Point mutations in a minibinder designed against a nucleotidyltransferase

The target was a nucleotidyltransferase, represented by this sequence: MSRDYRLYLEDIQISCRKLLRYAENLDFDLFASDEVFHDAVVYNLVVLGEAAKQVPPHIRKRYPEVQWRKIAGLRDISVHRYFSLDEEIIWDILQNEVRPLLDKLDQIMDEEEND

The starting design was a 70-residue minibinder: MTKEELVKILYPRGMSVVLFGAGDNFSEDEKIDKALEKAKEKGLKIPGVSEEEIDEALKEVKEKIKKRLQ

This is the structural model for those sequences.
Amino acid sequence: MSRDYRLYLEDIQISCRKLLRYAENLDFDLFASDEVFHDAVVYNLVVLGEAAKQVPPHIRKRYPEVQWRKIAGLRDISVHRYFSLDEEIIWDILQNEVRPLLDKLDQIMDEEEND
Amino acid sequence: MTKEELVKILYPRGMSVVLFGAGDNFSEDEKIDKALEKAKEKGLKIPGVSEEEIDEALKEVKEKIKKRLQ
Repeated sequence: MSRDYRLYLEDIQISCRKLLRYAENLDFDLFASDEVFHDAVVYNLVVLGEAAKQVPPHIRKRYPEVQWRKIAGLRDISVHRYFSLDEEIIWDILQNEVRPLLDKLDQIMDEEEND
Repeated sequence: MTKEELVKILYPRGMSVVLFGAGDNFSEDEKIDKALEKAKEKGLKIPGVSEEEIDEALKEVKEKIKKRLQ
């Protein structure tokens, strides 16, 4: 069964919500020191990047306020590199960039439903 | 606060914007400019740090971002 592109957008939303939930219950020291929490965060960034890679070009061009290529590239960087992103950068993404992305996706989903 | 300490605080803010927050409609140079703008906003919230000290640190933040993106 082929997958509707909206399911990929929903996958991004789900990963964003998980990341925000994790961030709500963590401080930086726990995030940086706990391998399980660290790996769960990185995994959800990879899932988010994979879903972004699957969003069709016409949707990506319609909503250029989302950094689709860089977000998709986080999957490739995380999978193919032997050193991780700095914990401080990942933490900053959690603190400052995930909610704005989720808000943009919620708006996109509303616009796609009303069309 | 030393320049080095400022860079350690401001660099992650800038890098996150380059990697995540700036839209696809920006060139790489425009993404870097946006990143420095956001990092400066963070710096201005730090008590006891002057805008001049922040601007000096941002020169180094810019170079670190460019190096990372090579």

All structures and changes in binding were computed by a model that assessed predicted interfaces, and none was measured.

Mutation of binder aspartate 24 to methionine caused a large fall in predicted affinity. From a loop, Asp24 had made backbone hydrogen bonds with target Pro64 and Val66, rested against Gln67 and Trp68, and hydrogen-bonded to the Trp68 backbone. The mutant could not be placed reliably, perhaps because methionine lacks a carboxylate to accept that last bond.

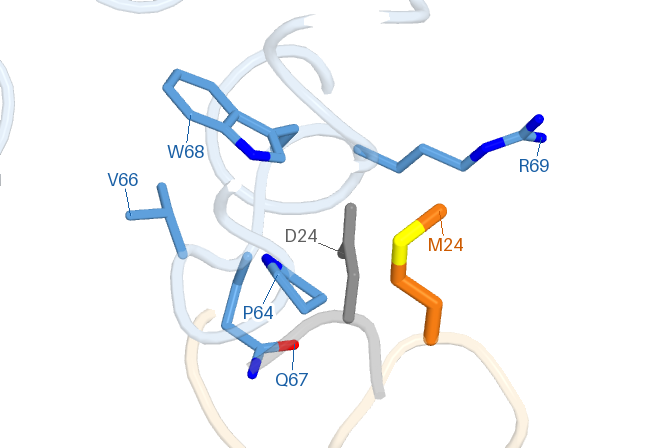
Binder aspartate 24 (gray) to methionine (orange), with target Pro64, Val66, Gln67, Trp68 and Arg69 in blue. Each close-up shows one of several predicted models, with close polar atoms joined by dashes; the text follows the consensus of the predictions, so the two can differ.

Changing binder arginine 13 to lysine gave a mutant that ranked far below the starting design. Arg13, in the first helix, had formed salt bridges with target Asp92 and Glu97 and lain against Asn96. Lysine kept the charge but left the binding mode uncertain, suggesting that arginine's reach and broad guanidinium group mattered.

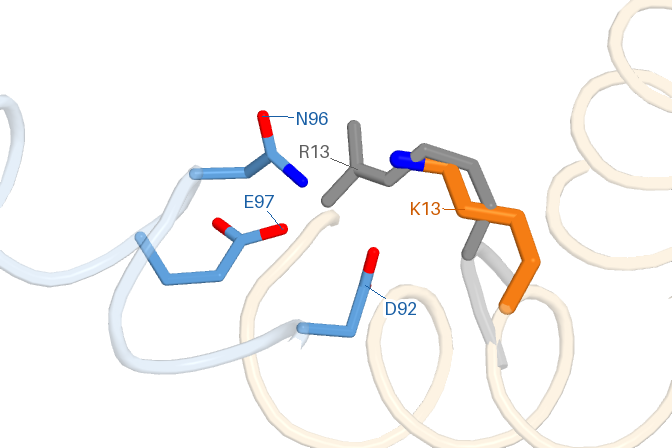
Binder arginine 13 to lysine, with target Asp92, Asn96 and Glu97.

Binder proline 12 to asparagine was predicted to destabilize the complex severely. The proline ring, in the first helix, had sat against target Glu88 and Ile89. No dependable arrangement emerged for the mutant, whose polar amide may have been a poor substitute for a compact nonpolar surface.

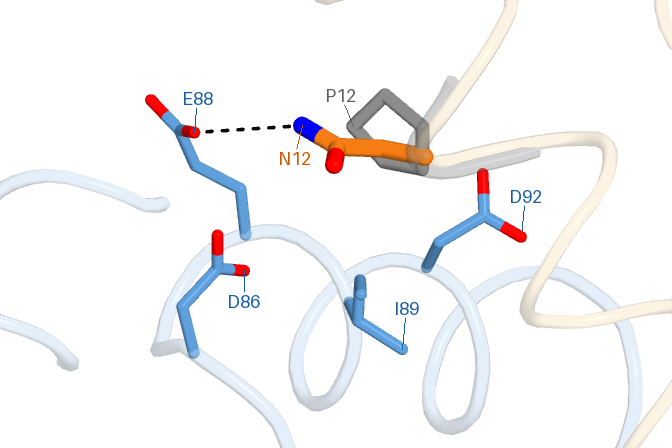
Binder proline 12 to asparagine, with target Asp86, Glu88, Ile89 and Asp92.

With binder arginine 13 changed to glutamate, predicted affinity fell steeply. The new contacts could not be assigned, but a negative side chain would be expected to repel target Asp92 and Glu97, which arginine had attracted. The starting design remained the best design so far.

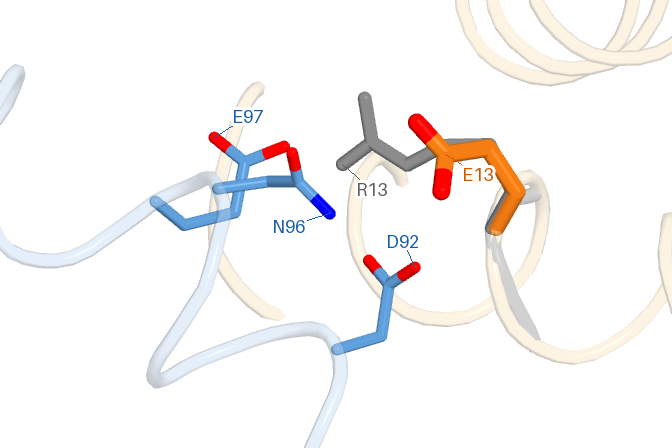
Binder arginine 13 to glutamate, overlaid on the earlier pose, with target Asp92, Asn96 and Glu97.

Mutation of binder valine 18 to asparagine raised predicted affinity. Val18, in the first helix, had engaged the target only through a backbone hydrogen bond to Gln67. Asn18 kept this and added a hydrogen bond to target Lys70, which probably outweighed a newly close approach between the positive charges of binder Lys31 and target Lys70. This mutant became the best design so far.

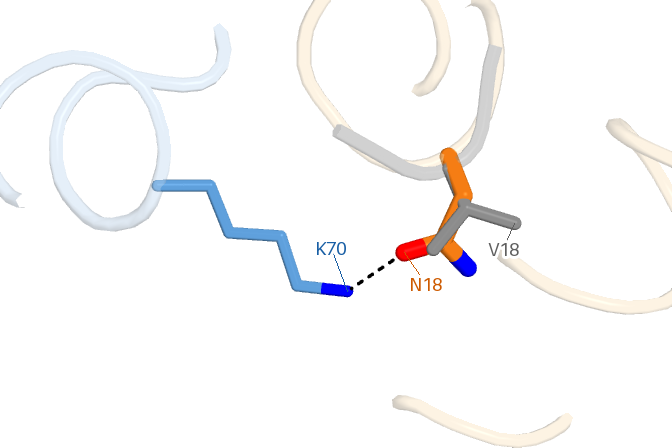
Binder valine 18 to asparagine, with target Lys70.

On that background, binder aspartate 24 to glutamate ranked higher. Both residues hydrogen-bonded to the backbone of target Pro64, Trp68 and Arg69. Glu24 gave up the backbone bond to target Val66 but extended its packing to Pro64 and Arg69, while binder Asn25 lost its packing against Pro64. The extra methylene plausibly let the side chain cover more surface while keeping its carboxylate engaged. Glu24 was carried forward with Asn18.

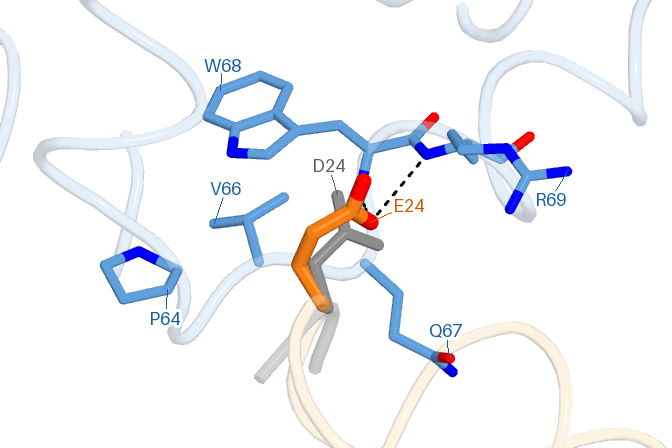
Binder aspartate 24 to glutamate, with target Pro64, Val66, Gln67, Trp68 and Arg69.

Changing binder glutamate 24 to tyrosine sent predicted affinity far below that of the best design so far. The mutant had no well-defined position on the target. A bulky aromatic side chain presumably could not reproduce the carboxylate's hydrogen bonds to the backbone of target Trp68 and Arg69.

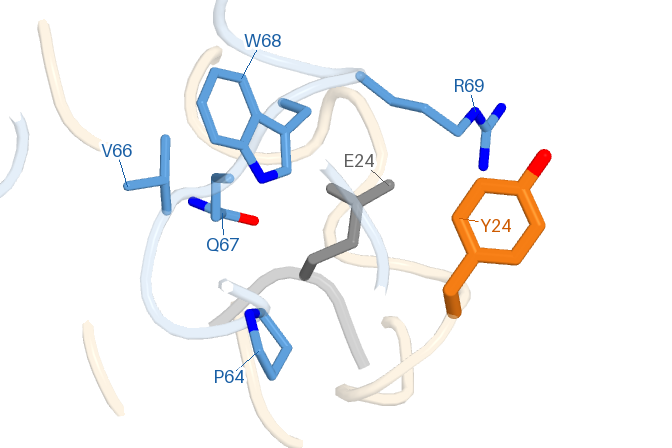
Binder glutamate 24 to tyrosine, overlaid on the earlier pose, with target Pro64, Gln67, Trp68 and Arg69.

Binder proline 12 to alanine left predicted affinity essentially unchanged. Alanine preserved the packing against target Glu88 and Ile89. Elsewhere, binder Lys8 came to touch target Glu88 and binder Lys42 formed a salt bridge with target Asp92, without evident net benefit. Given the asparagine result, a small nonpolar residue seemed sufficient here. Pro12 was retained.

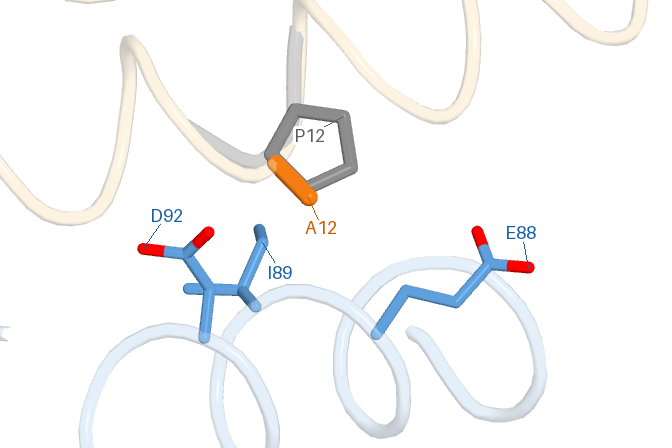
Binder proline 12 to alanine, with target Glu88, Ile89 and Asp92.

When binder lysine 31 was mutated to tyrosine, the design ranked much lower. From the second helix, Lys31 had hydrogen-bonded to target Gln67 and lain along Gln67 and Lys70. The mutant's interface was unresolved, but a rigid ring may have fitted poorly in place of the flexible chain, despite removing a positive charge near target Lys70.

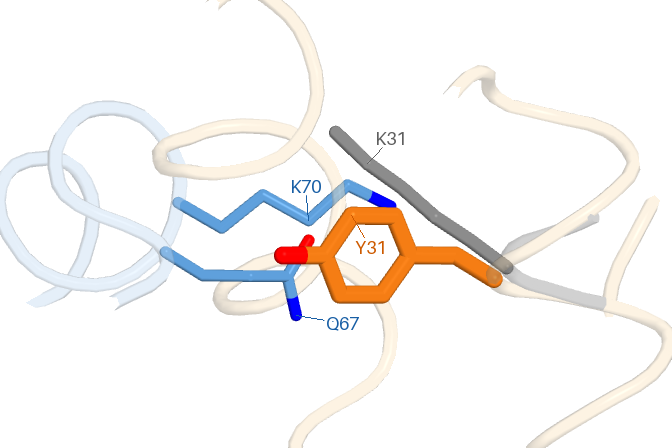
Binder lysine 31 to tyrosine, overlaid on the earlier pose, with target Gln67 and Lys70.

Mutation of binder asparagine 18 to glutamine lowered predicted affinity. The backbone bond to target Gln67 survived, but the hydrogen bond to Lys70 disappeared, and binder Asn25 replaced Glu24 in packing against target Pro64. Since valine had also lacked the Lys70 bond, the position appeared to favor a polar group at asparagine's shorter reach.

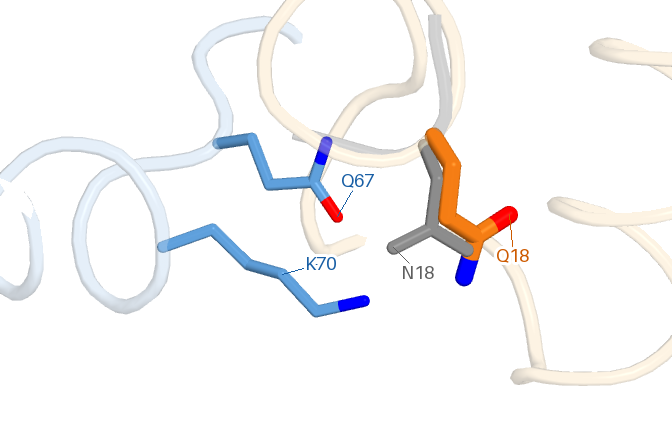
Binder asparagine 18 to glutamine, with target Gln67 and Lys70.

Binder phenylalanine 20 to glutamine was predicted to be strongly destabilizing. Phe20, in the first helix, had nestled among target Ile71, Leu74, Ile93, Glu97 and Leu101. The mutant yielded no trustworthy complex, probably because this largely hydrophobic pocket was poorly filled by a smaller amide that is costly to remove from water.

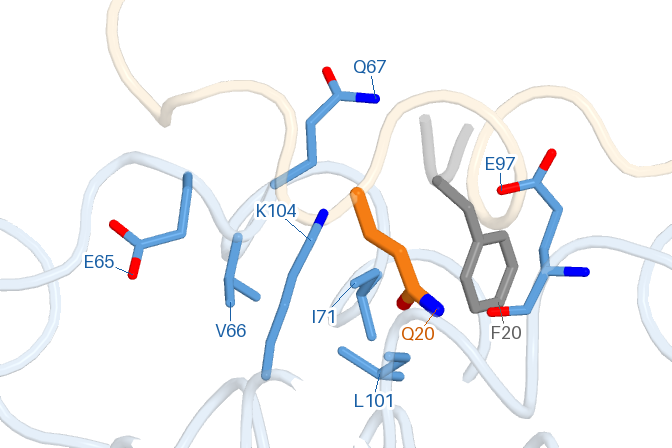
Binder phenylalanine 20 to glutamine, overlaid on the earlier pose, with target residues including Ile71, Glu97 and Leu101.

Binder arginine 13 to lysine, now made alongside Asn18 and Glu24, again ranked far lower. Arg13 had still bridged target Asp92 and Glu97, and with lysine the binder's placement was once more doubtful. The gains elsewhere apparently had not relaxed the preference for arginine.

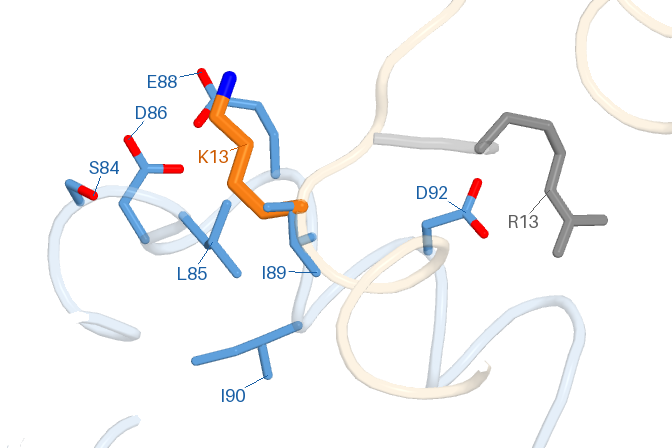
Binder arginine 13 to lysine, overlaid on the earlier pose, with target residues including Glu88, Ile89 and Asp92.

After mutation of binder tyrosine 11 to histidine, predicted affinity dropped sharply. Tyr11, in the first helix, had leaned on target Leu85. The smaller, more polar imidazole may have covered this leucine less well, although the modelled complex was too uncertain to show it.

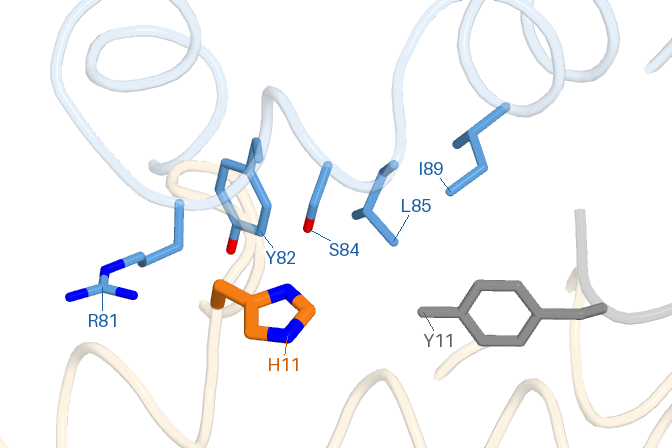
Binder tyrosine 11 to histidine, overlaid on the earlier pose, with target residues including Tyr82, Leu85 and Ile89.

Changing binder arginine 68 to isoleucine produced a much lower-ranking mutant. This third-helix arginine had formed a salt bridge with target Asp86 in the starting design, but in the best design so far it only rested against target Ser84. The mutant had no clear binding mode, a loss which that modest contact did not readily explain.

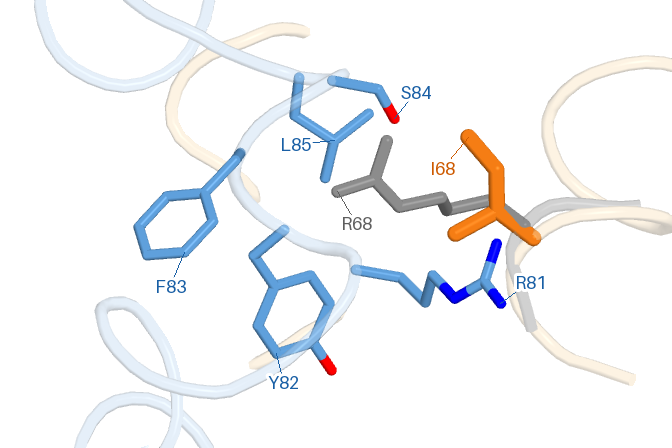
Binder arginine 68 to isoleucine, overlaid on the earlier pose, with target Arg81 through Leu85.

With binder serine 16 changed to alanine, predicted affinity fell. Ser16, in the first helix, had hydrogen-bonded to target Asp92 and the backbone of Ile89. Alanine kept serine's packing against target Asp92 and Ile93 but made neither bond, pointing to the missing hydroxyl as the likely cause.

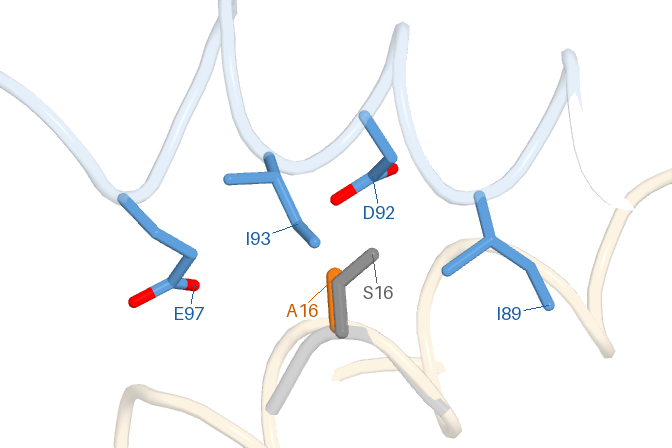
Binder serine 16 to alanine, with target Ile89, Asp92, Ile93 and Glu97.

Binder serine 16 to lysine was predicted to destabilize the complex greatly. Unlike the alanine mutant, this one could not be positioned with any certainty. Although lysine might in principle pair with target Asp92, it was probably too long for the space serine had occupied against Ile89 and Ile93.

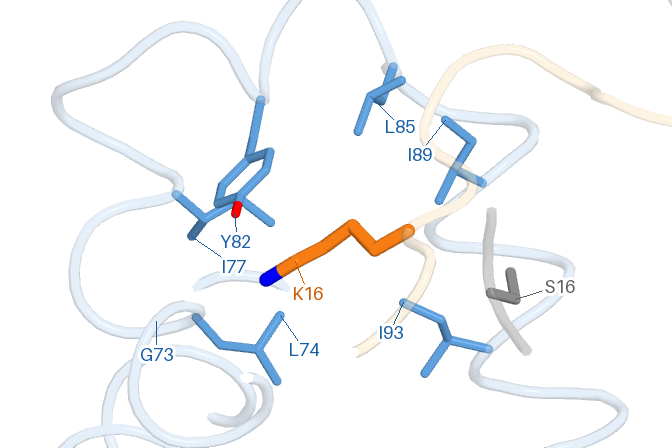
Binder serine 16 to lysine, overlaid on the earlier pose, with target residues including Leu74, Ile89 and Ile93.

Mutation of binder glutamate 28 to valine brought a steep fall in predicted affinity. Glu28, in the second helix, had formed a salt bridge with target Lys70, possibly also offsetting the nearby charge of binder Lys31. Valine could serve neither role, and its own contacts remained undetermined.

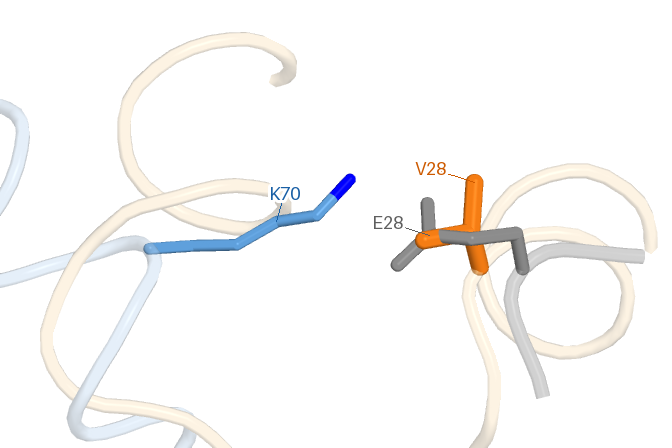
Binder glutamate 28 to valine, overlaid on the earlier pose, with target Lys70.

Binder glutamate 24 to leucine ranked far below the best design so far. As with methionine and tyrosine, no reliable interface was obtained. Hydrophobic packing seemingly could not replace a carboxylate bonded to the backbone of target Trp68 and Arg69.

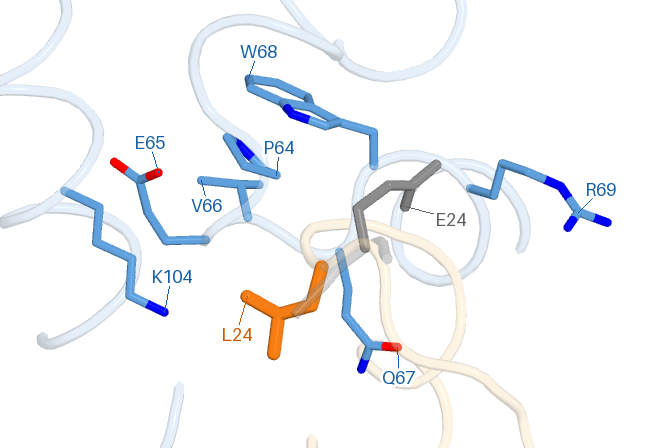
Binder glutamate 24 to leucine, overlaid on the earlier pose, with target residues including Pro64, Trp68 and Arg69.

The best design overall combined valine 18 to asparagine with aspartate 24 to glutamate. It ranked far higher than the starting design, and its interface was predicted with confidence.

Its sequence was: MTKEELVKILYPRGMSVNLFGAGENFSEDEKIDKALEKAKEKGLKIPGVSEEEIDEALKEVKEKIKKRLQ

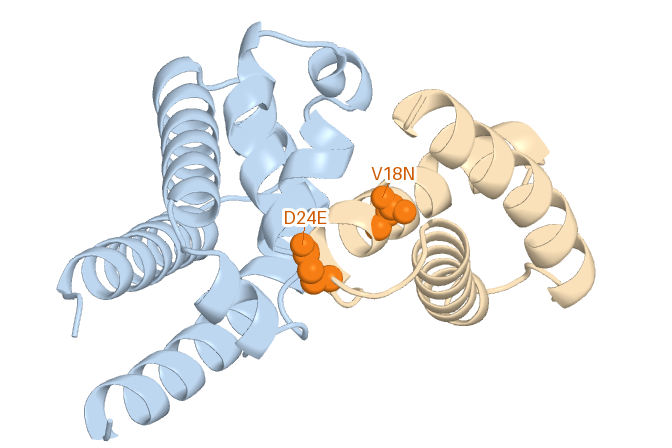
The final complex, with the target in pale blue, the binder in pale orange, and binder Asn18 and Glu24 side chains as orange spheres.

Taken together, the predictions favored a binder whose first helix placed a large hydrophobic side chain, Phe20, among target Ile71, Leu74, Ile93 and Leu101, and an arginine at position 13 against target Asp92 and Glu97. On the same helix they favored tyrosine at 11 against target Leu85, proline or alanine at 12 against Ile89, the small hydroxyl side chain of serine at 16 beside Asp92, and asparagine at 18 to meet Lys70. In the binder's loop, position 24 did best with an acid, preferably glutamate, directed at the backbone of target Trp68 and Arg69. Binder Glu28 and Lys31 completed the polar contacts around target Gln67 and Lys70, and binder Arg68 was preferred to isoleucine for less clear reasons.

The predictions disfavored hydrophobic or aromatic replacements at binder positions 24, 28 and 31, polar amides at 12 and 20, histidine at 11, charge reversal at 13, and either a long side chain or loss of the hydroxyl at 16. Even conservative exchanges, arginine 13 to lysine and asparagine 18 to glutamine, lowered predicted affinity, suggesting that this target selected for side-chain length and shape as well as charge and polarity.